# Substitutions in a nanobody against an Elioraea DUF4258 protein

The target was the DUF4258 domain-containing protein from Elioraea.

Target sequence: MIGTRVAIEAGAPVLTPAQMAAALGLDERALRDELRAGRVFSLVERGEGRDAGRLRGRLRWRSLEVVLVIDADGTVLEMARSGEWRR

Starting nanobody, numbered sequentially along the chain: DVQLVESGGGLVNPGGSLRLSCAASGRTSSTYTTGWFRQAPGKEREFVVAIIGSRPINDAVSLEGRFTISRDNAKNTVYLQINSLRPEDTAVYYCASQNVFLSNPGNKDDFYAYWGQGTLVTVSS

The two are predicted to dock like this:
């Protein structure tokens, strides 16, 4: 996902099904089933502090939360998953 | 979560116009992506047009520019303006919504979680 460009629509990142599936660690069929059931959520927030002028796309599915930090041109700069140990 | 109610269907002469409404209640944040579909008798349901936030996404090839989608956030309502109506536009029109930001849902109806009951548009021949 890092380095990938996503579309920006009305001030929000807009993902393809393939991009969203990859971010959540699902195949597209599983994603389709979860989307149809209303179990995938997303929201956008503006970056703060060091990330001012950037967007954060937040995806939630079950106990997983994926945060994408996205540049103004749609380039994914960072990706973090909840529950992952990074260090 | 969200309830969607279509209205504005009816009987209309060829060449006429209709405006369909998709009113949302409940968790209206679940309507960021709202689309219109239609199903003619004996045919598969087909995608007409969608709006993501305030930006329309449509299939201009299949619709010849006769369908215009718009949104009124103050009323939590999405509209479908249909101009130059033809007998082949006769169908039940459904609105559907999703709270995720998808740019190109592959199987368009498969990515929508919430659906209205439909409103019938009949264009006399």
């Amino acid at each position: 996902m890092i380095g990938t460009r996503v579309a920006i629509e009305a001030g929000a990142p807009v993902l393809t099904p393939a991009q969203m599936a990859a971010a959540l660690g699902l195949d597209e069929r599983a994603l389709r089933d979860e989307l149809r059931a209303g179990r995938v959520f997303s929201l956008v927030e503006r970056g703060e502090g060091r990330d001012a002028g950037r967007l954060r796309g937040r995806l939630r599915w079950r106990s997983l939360e994926v945060v994408l930090v996205i540049d103004a041109d749609g380039t994914v700069l960072e990706m973090a998953r909840s529950g992952e140990w990074r260090r | 979560d969200v309830q969607l109610v279509e209205s504005g269907g009816g009987l209309v002469n060829p060449g006429g116009s209709l405006r369909l409404s998709c009113a949302a209640s409940g968790r209206t944040s679940s309507t960021y992506t709202t689309g219109w579909f239609r199903q003619a008798p004996g045919k598969e349901r087909e995608f007409v047009v969608a709006i993501i936030g305030s930006r329309p996404i449509n299939d201009a090839v299949s619709l010849e520019g006769r369908f215009t989608i718009s949104r009124d956030n103050a009323k939590n309502t999405v509209y479908l303006q249909i101009n130059s109506l033809r007998p082949e536009d006769t169908a039940v029109y459904y609105c559907a919504s999703q709270n995720v930001f998808l740019s190109n849902p592959g199987n368009k109806d498969d990515f929508y979680a919430y659906w209205g009951q439909g409103t019938l548009v009949t264009v006399s021949s």

Structures and outcomes alike were computed, so each verdict came from a predicted interface rather than an experiment.

## p.Asn99Gln

The CDR3 mutant p.Asn99Gln performed on a par in silico with the starting nanobody, which remained the template (the best design so far). The longer amide lost Asn99's contact with target Phe41 but kept its hydrogen bond to target Ser42. That bond used the binder's backbone, which may explain the tolerance.

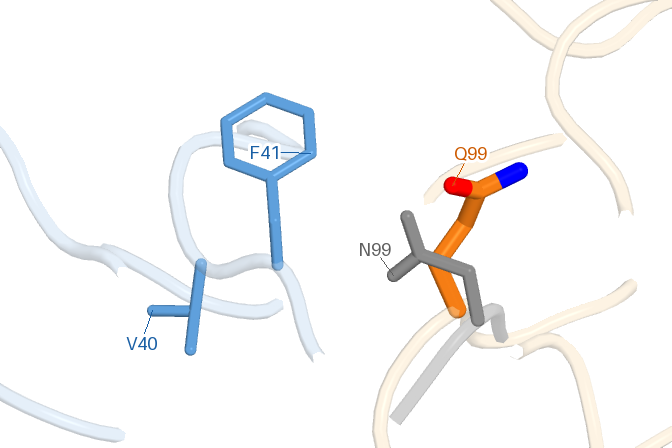
Substitution p.Asn99Gln, with the old side chain gray, the new one orange and target Val40 and Phe41 blue. Throughout, dashed lines are the polar contacts of just the one model drawn; some don't hold up in repeat predictions, and the text doesn't count them.

## p.Ser103Gly

With p.Ser103Gly in CDR3, the prediction was essentially unchanged. This position and binder Phe101 both lost contact with target Val14, while binder Gln98 settled against target Leu35. Glycine preserved the backbone-to-backbone hydrogen bond with target Leu15, which needs no side chain.

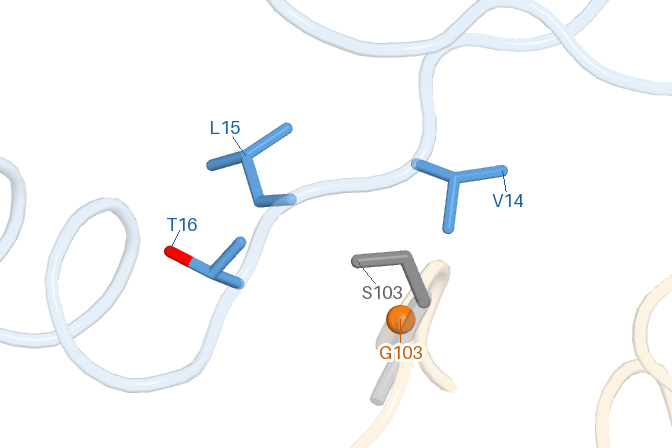
Substitution p.Ser103Gly beside target Val14, Leu15 and Thr16.

## p.Tyr114Arg

The CDR3 substitution p.Tyr114Arg matched the template in silico. Tyr114 had only grazed target Gly38, so there was probably little to lose, although the mutant could not be placed reliably.

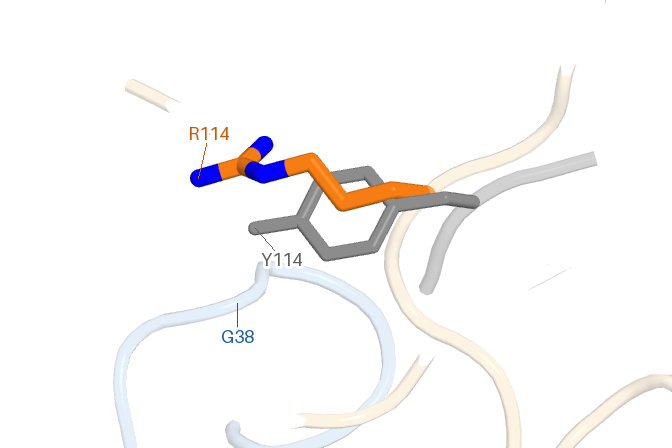
Substitution p.Tyr114Arg near target Gly38.

## p.Asp110Ser and p.Phe111Gly

Together, p.Asp110Ser and p.Phe111Gly in CDR3 underperformed the template in silico. Asp110 had formed a salt bridge with target Arg32, and Phe111 had rested against target Pro17, Arg32 and Leu35. The mutant's geometry was uncertain, and losing the charge, the ring or both could have been responsible.

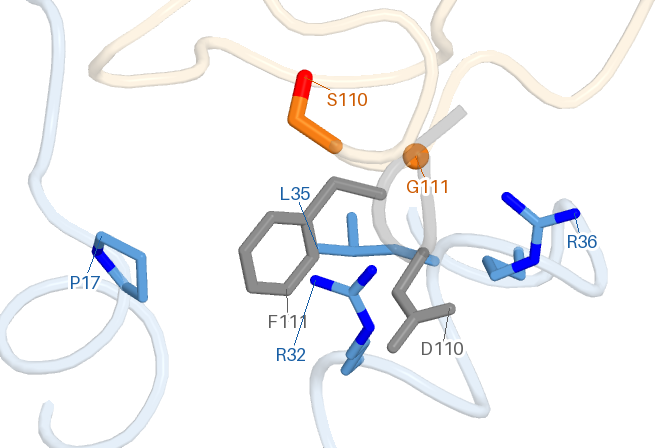
Substitutions p.Asp110Ser and p.Phe111Gly with target Pro17, Arg32, Leu35 and Arg36.

## p.Phe101Leu

The mutant p.Phe101Leu came out level with the template in silico. This CDR3 ring had contacted target Pro13, Val14, Leu43 and Val44, while its backbone bonded to target Leu15 and Ser42. Leucine might fill a similar hydrophobic role, but no dependable structure confirmed this.

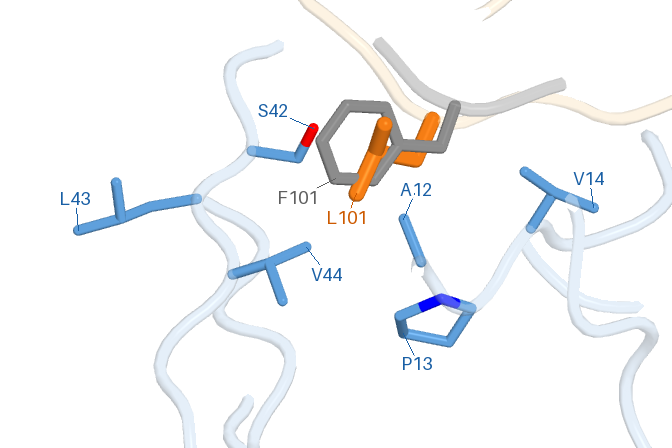
Substitution p.Phe101Leu among target Ala12 to Val14 and Ser42 to Val44.

## p.Tyr114Trp

Introducing p.Tyr114Trp in CDR3 made no appreciable difference in silico. The larger ring made fuller contact with target Gly38, but binder Val100 lost its contact with target Ser42, and binder Phe101 and Ser103 lost theirs with target Val14. Gain and losses may have cancelled.

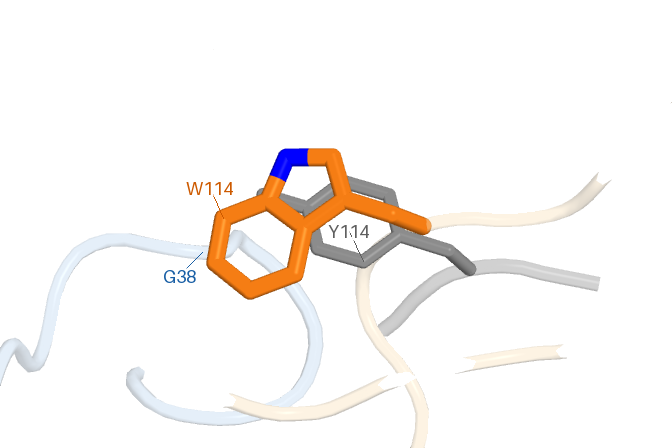
Substitution p.Tyr114Trp beside target Gly38.

## p.Asn58Pro

The CDR2 mutant p.Asn58Pro neither outperformed nor underperformed the template in silico. Asn58 had made no consistent target contact, which fits a neutral result. The proline mutant's placement was unresolved.

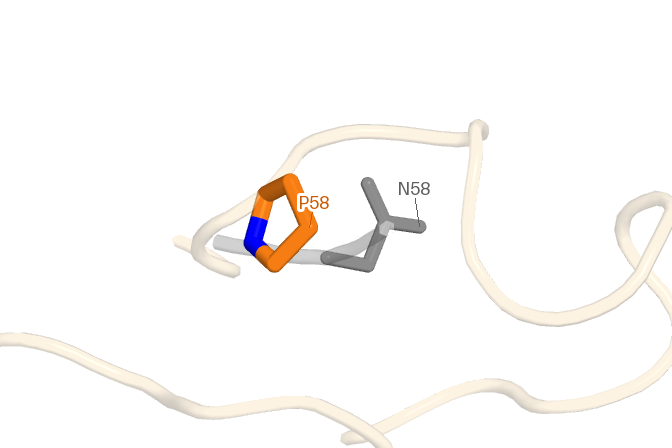
Substitution p.Asn58Pro laid onto the template's pose, with no target residue close enough to draw.

## p.Ile52Arg and p.Gln98Arg

Combining p.Ile52Arg in CDR2 with p.Gln98Arg in CDR3 gave a mutant that far outperformed the template in silico, and both substitutions were carried forward. Ile52 had lain against target Val14, whereas the long, positive Arg52 formed a salt bridge with target Glu9 and a hydrogen bond to its backbone. Gln98 had brushed target Leu35, and Arg98 found no steady partner.

The binder also shifted. Its Asn99 exchanged a backbone hydrogen bond to target Ser42 for a side-chain one, its Phe101 and Tyr114 gained contact with target Leu68 and Gly38 respectively, and its Val100 left target Met20 and Leu35. The new charge pair is a plausible cause of the gain, but neither substitution was tested alone.

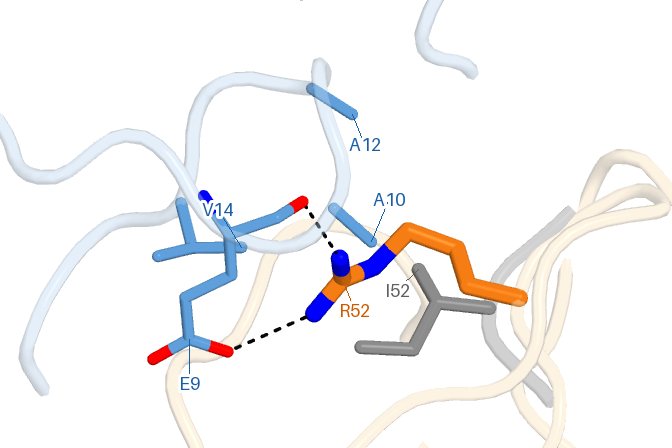
Substitution p.Ile52Arg with target Glu9, Ala10, Ala12 and Val14, the old binder laid onto the new pose.

## p.Arg52Ser and p.Arg55Val

The CDR2 pair p.Arg52Ser and p.Arg55Val underperformed the new template by a wide margin in silico. Arg52 had paired with target Glu9, and Arg55 had touched target Ala10 and bonded to its backbone. Short, uncharged replacements presumably could not maintain these interactions, though the structure was uncertain and their effects could not be separated.

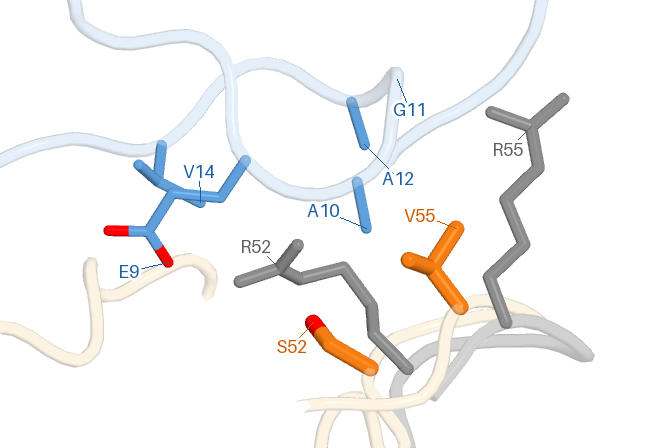
Substitutions p.Arg52Ser and p.Arg55Val laid onto the template's pose, near target Glu9 to Ala12 and Val14.

## p.Phe111Glu

In silico, p.Phe111Glu in CDR3 greatly underperformed the template. The ring had covered target Pro17, Arg32, Leu35 and Arg36, whereas glutamate only skimmed Leu35. Binder Tyr114 also lost its hold on target Gly38, and a regained salt bridge from binder Asp110 to target Arg32 did not compensate. Despite its arginines, this patch seemed to prefer a broad nonpolar surface at position 111.

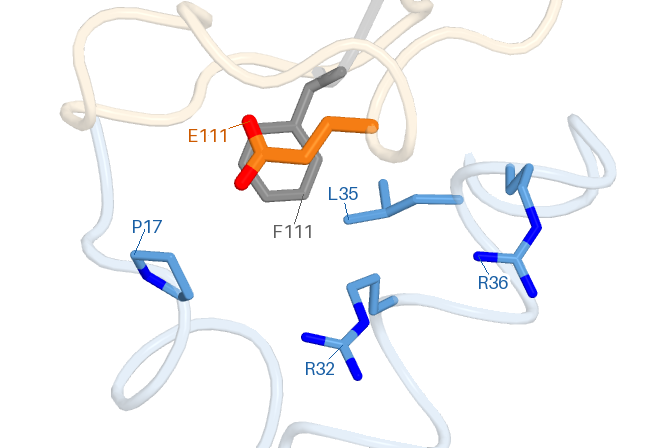
Substitution p.Phe111Glu facing target Pro17, Arg32, Leu35 and Arg36.

## p.Arg27His and p.Ser103Ile

A mutant carrying p.Arg27His in CDR1 and p.Ser103Ile in CDR3 underperformed heavily in silico. Arg27 had leaned on target Phe41, while Ser103 had touched target Val14 and bonded to the backbone of target Leu15 through both its own backbone and its hydroxyl. Isoleucine is bulkier and lacks that hydroxyl, and histidine has less reach than arginine. Either could have mattered, and no reliable pose distinguished them.

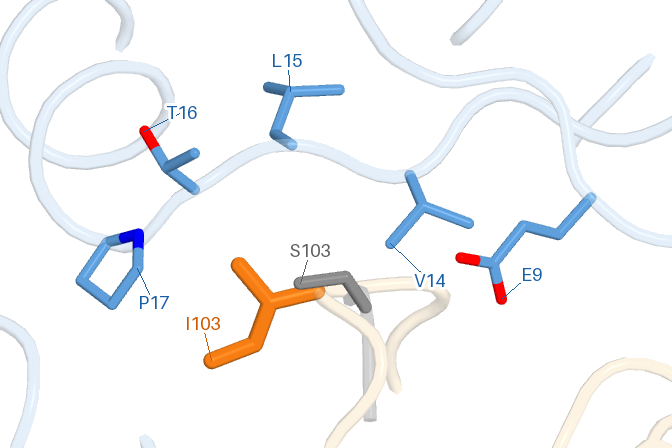
Substitution p.Ser103Ile with target Glu9 and Val14 to Pro17.

## p.Val100Trp

The CDR3 substitution p.Val100Trp roughly equalled the template in silico. Valine had contacted target Ser42 and Leu43, whereas tryptophan reached target Ala12 and Val44 and hydrogen-bonded to Ser42. Neighbouring binder Phe101 traded target Val14, Leu15 and Leu68 for Ala12 and Leu43. The added bulk apparently rearranged the packing without improving it.

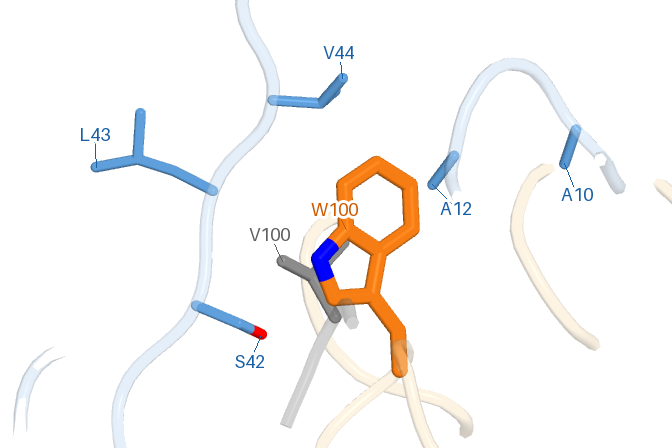
Substitution p.Val100Trp among target Ala10, Ala12 and Ser42 to Val44.

## p.Thr31Ile

With p.Thr31Ile in CDR1, the nanobody sharply underperformed the template in silico. Thr31 had made only glancing contact with target Ser42 and Leu43, and the mutant could not be positioned with confidence. Losing the hydroxyl or adding bulk may have mattered, but these contacts did not explain so large a drop.

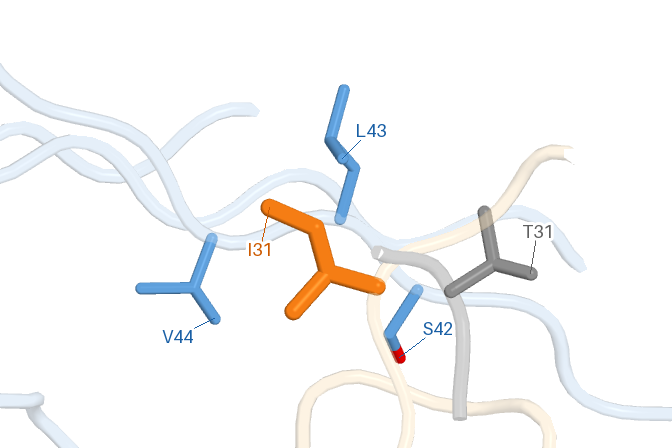
Substitution p.Thr31Ile laid onto the template's pose, beside target Ser42, Leu43 and Val44.

## p.Leu102Phe

The CDR3 mutant p.Leu102Phe strongly underperformed in silico. Leu102 had nestled against target Pro17, Met20 and Leu35, all nonpolar helix residues. Phenylalanine is also hydrophobic, so its size and rigid shape were the likelier problem, although its own contacts remained uncertain.

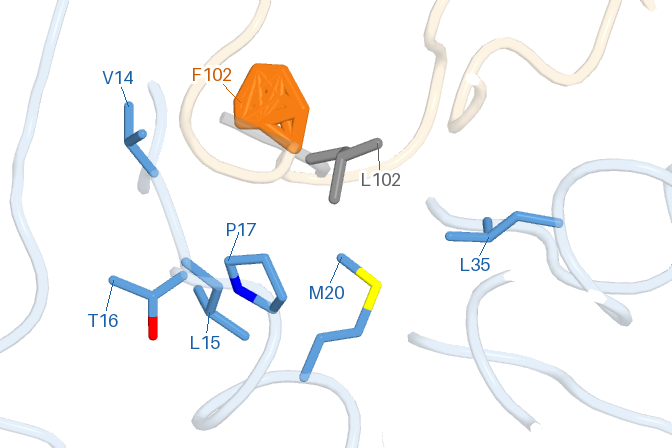
Substitution p.Leu102Phe with target Val14 to Pro17, Met20 and Leu35.

## p.Val100Asn

The CDR3 substitution p.Val100Asn outperformed the template in silico and became part of it. Valine's packing against target Ser42 and Leu43 gave way to faint contacts with target Ala12, Pro13 and Ser42. Binder Phe101 moved from target Val14 and Leu15 to Ala12 and Leu43, and binder Arg52 lost its bond to the backbone of target Glu9. Tryptophan had moved Phe101 similarly without benefit, so the contacts left this gain unexplained.

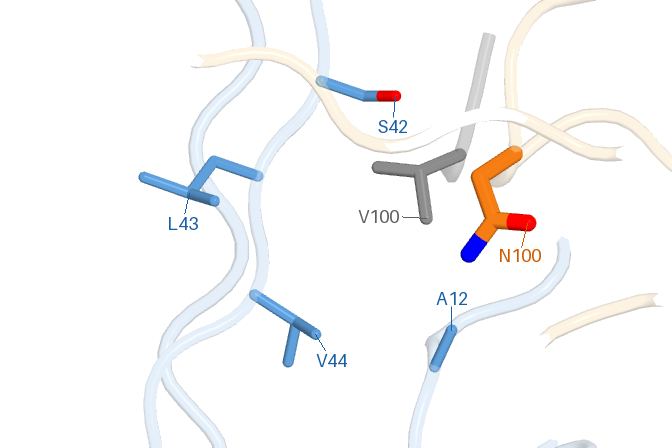
Substitution p.Val100Asn near target Ala12 and Ser42 to Val44.

## p.Arg52Tyr and p.Phe101Trp

Made together, p.Arg52Tyr in CDR2 and p.Phe101Trp in CDR3 far underperformed the updated template in silico. Tyr52 touched target Glu9 and Val14 and bonded to the Glu9 backbone, but the salt bridge passed to binder Arg55. Trp101 kept the backbone bond with target Leu15, yet exchanged packing against target Ala12, Leu43 and Val44 for Leu15 and Arg58. The lost charge, the altered ring fit or both may have been at fault.

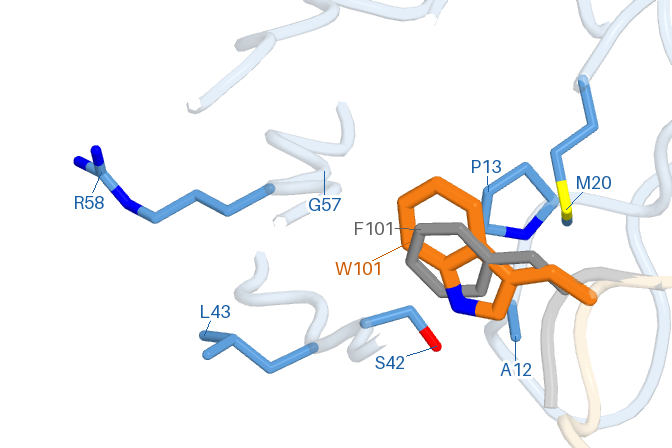
Substitution p.Phe101Trp among target Ala12, Pro13, Met20, Ser42, Leu43, Gly57 and Arg58.

## p.Gly53Leu

In CDR2, p.Gly53Leu underperformed the template in silico. Glycine had scarcely reached target Ala10. Leucine pressed against target Gly11 and Val44, while binder Arg52 moved from target Val14 to Ala10. The hydrophobic bulk may have disturbed its neighbour more than the added packing was worth.

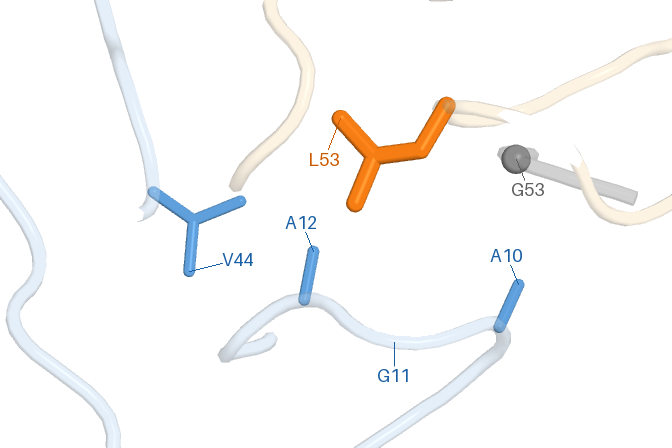
Substitution p.Gly53Leu with target Ala10, Gly11, Ala12 and Val44.

## p.Gly53Asn

At the same position, p.Gly53Asn outperformed the template in silico and was retained. Asparagine turned glycine's marginal contact into a hydrogen bond to the backbone of target Ala10. Binder Ser29 gained a bond to target Arg60, although binder Ser103 and Tyr114 lost side-chain bonds to the backbones of target Leu15 and Gly38 respectively. The contrast with leucine suggested that this target loop suited a polar partner.

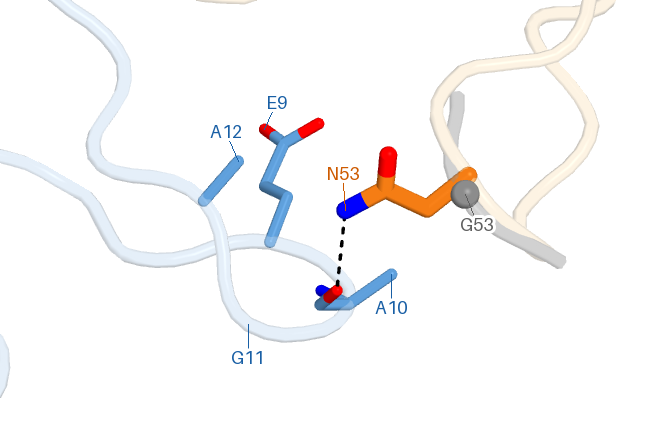
Substitution p.Gly53Asn beside target Glu9, Ala10, Gly11 and Ala12.

## The resulting design

The best design carried p.Ile52Arg, p.Gly53Asn, p.Gln98Arg and p.Val100Asn. It far outperformed the starting nanobody in silico, and its interface was predicted with confidence.

Final sequence: DVQLVESGGGLVNPGGSLRLSCAASGRTSSTYTTGWFRQAPGKEREFVVAIRNSRPINDAVSLEGRFTISRDNAKNTVYLQINSLRPEDTAVYYCASRNNFLSNPGNKDDFYAYWGQGTLVTVSS

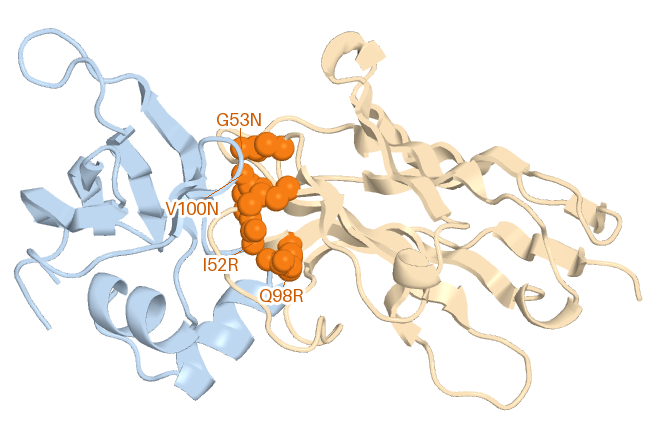
The whole final complex, with the target pale blue, the binder pale orange and the substituted side chains as orange spheres.

## What this target wants from a binder

The predictions favored a hydrophobic CDR3 core. Binder Phe101 lay against target strand residues including Ala12, Pro13, Leu43, Val44 and Leu59, while binder Leu102 and Phe111 covered the helical patch around target Pro17 and Leu35. Leucine was tolerated at 101 in the starting design, with uncertain geometry.

Around this core they favored polar contacts. The backbones of binder residues 101 and 103 bonded to target Leu15, and binder Ser30, Thr31 and Asn99 to target Ser42. In CDR2, the preferred residues were a positive Arg52 facing target Glu9 (introduced together with Arg98) and an amide at 53 for the backbone of target Ala10. Asparagine was also preferred at binder position 100, while the substitutions tried at 58, 99 and 114 made little difference.

On the binder, the predictions disfavored glutamate at 111, phenylalanine at 102, isoleucine at 31 and leucine at 53. Replacing Arg27, Arg52, Arg55 or Asp110, or enlarging residue 101 or 103, also deserves caution, though that evidence came only from paired substitutions.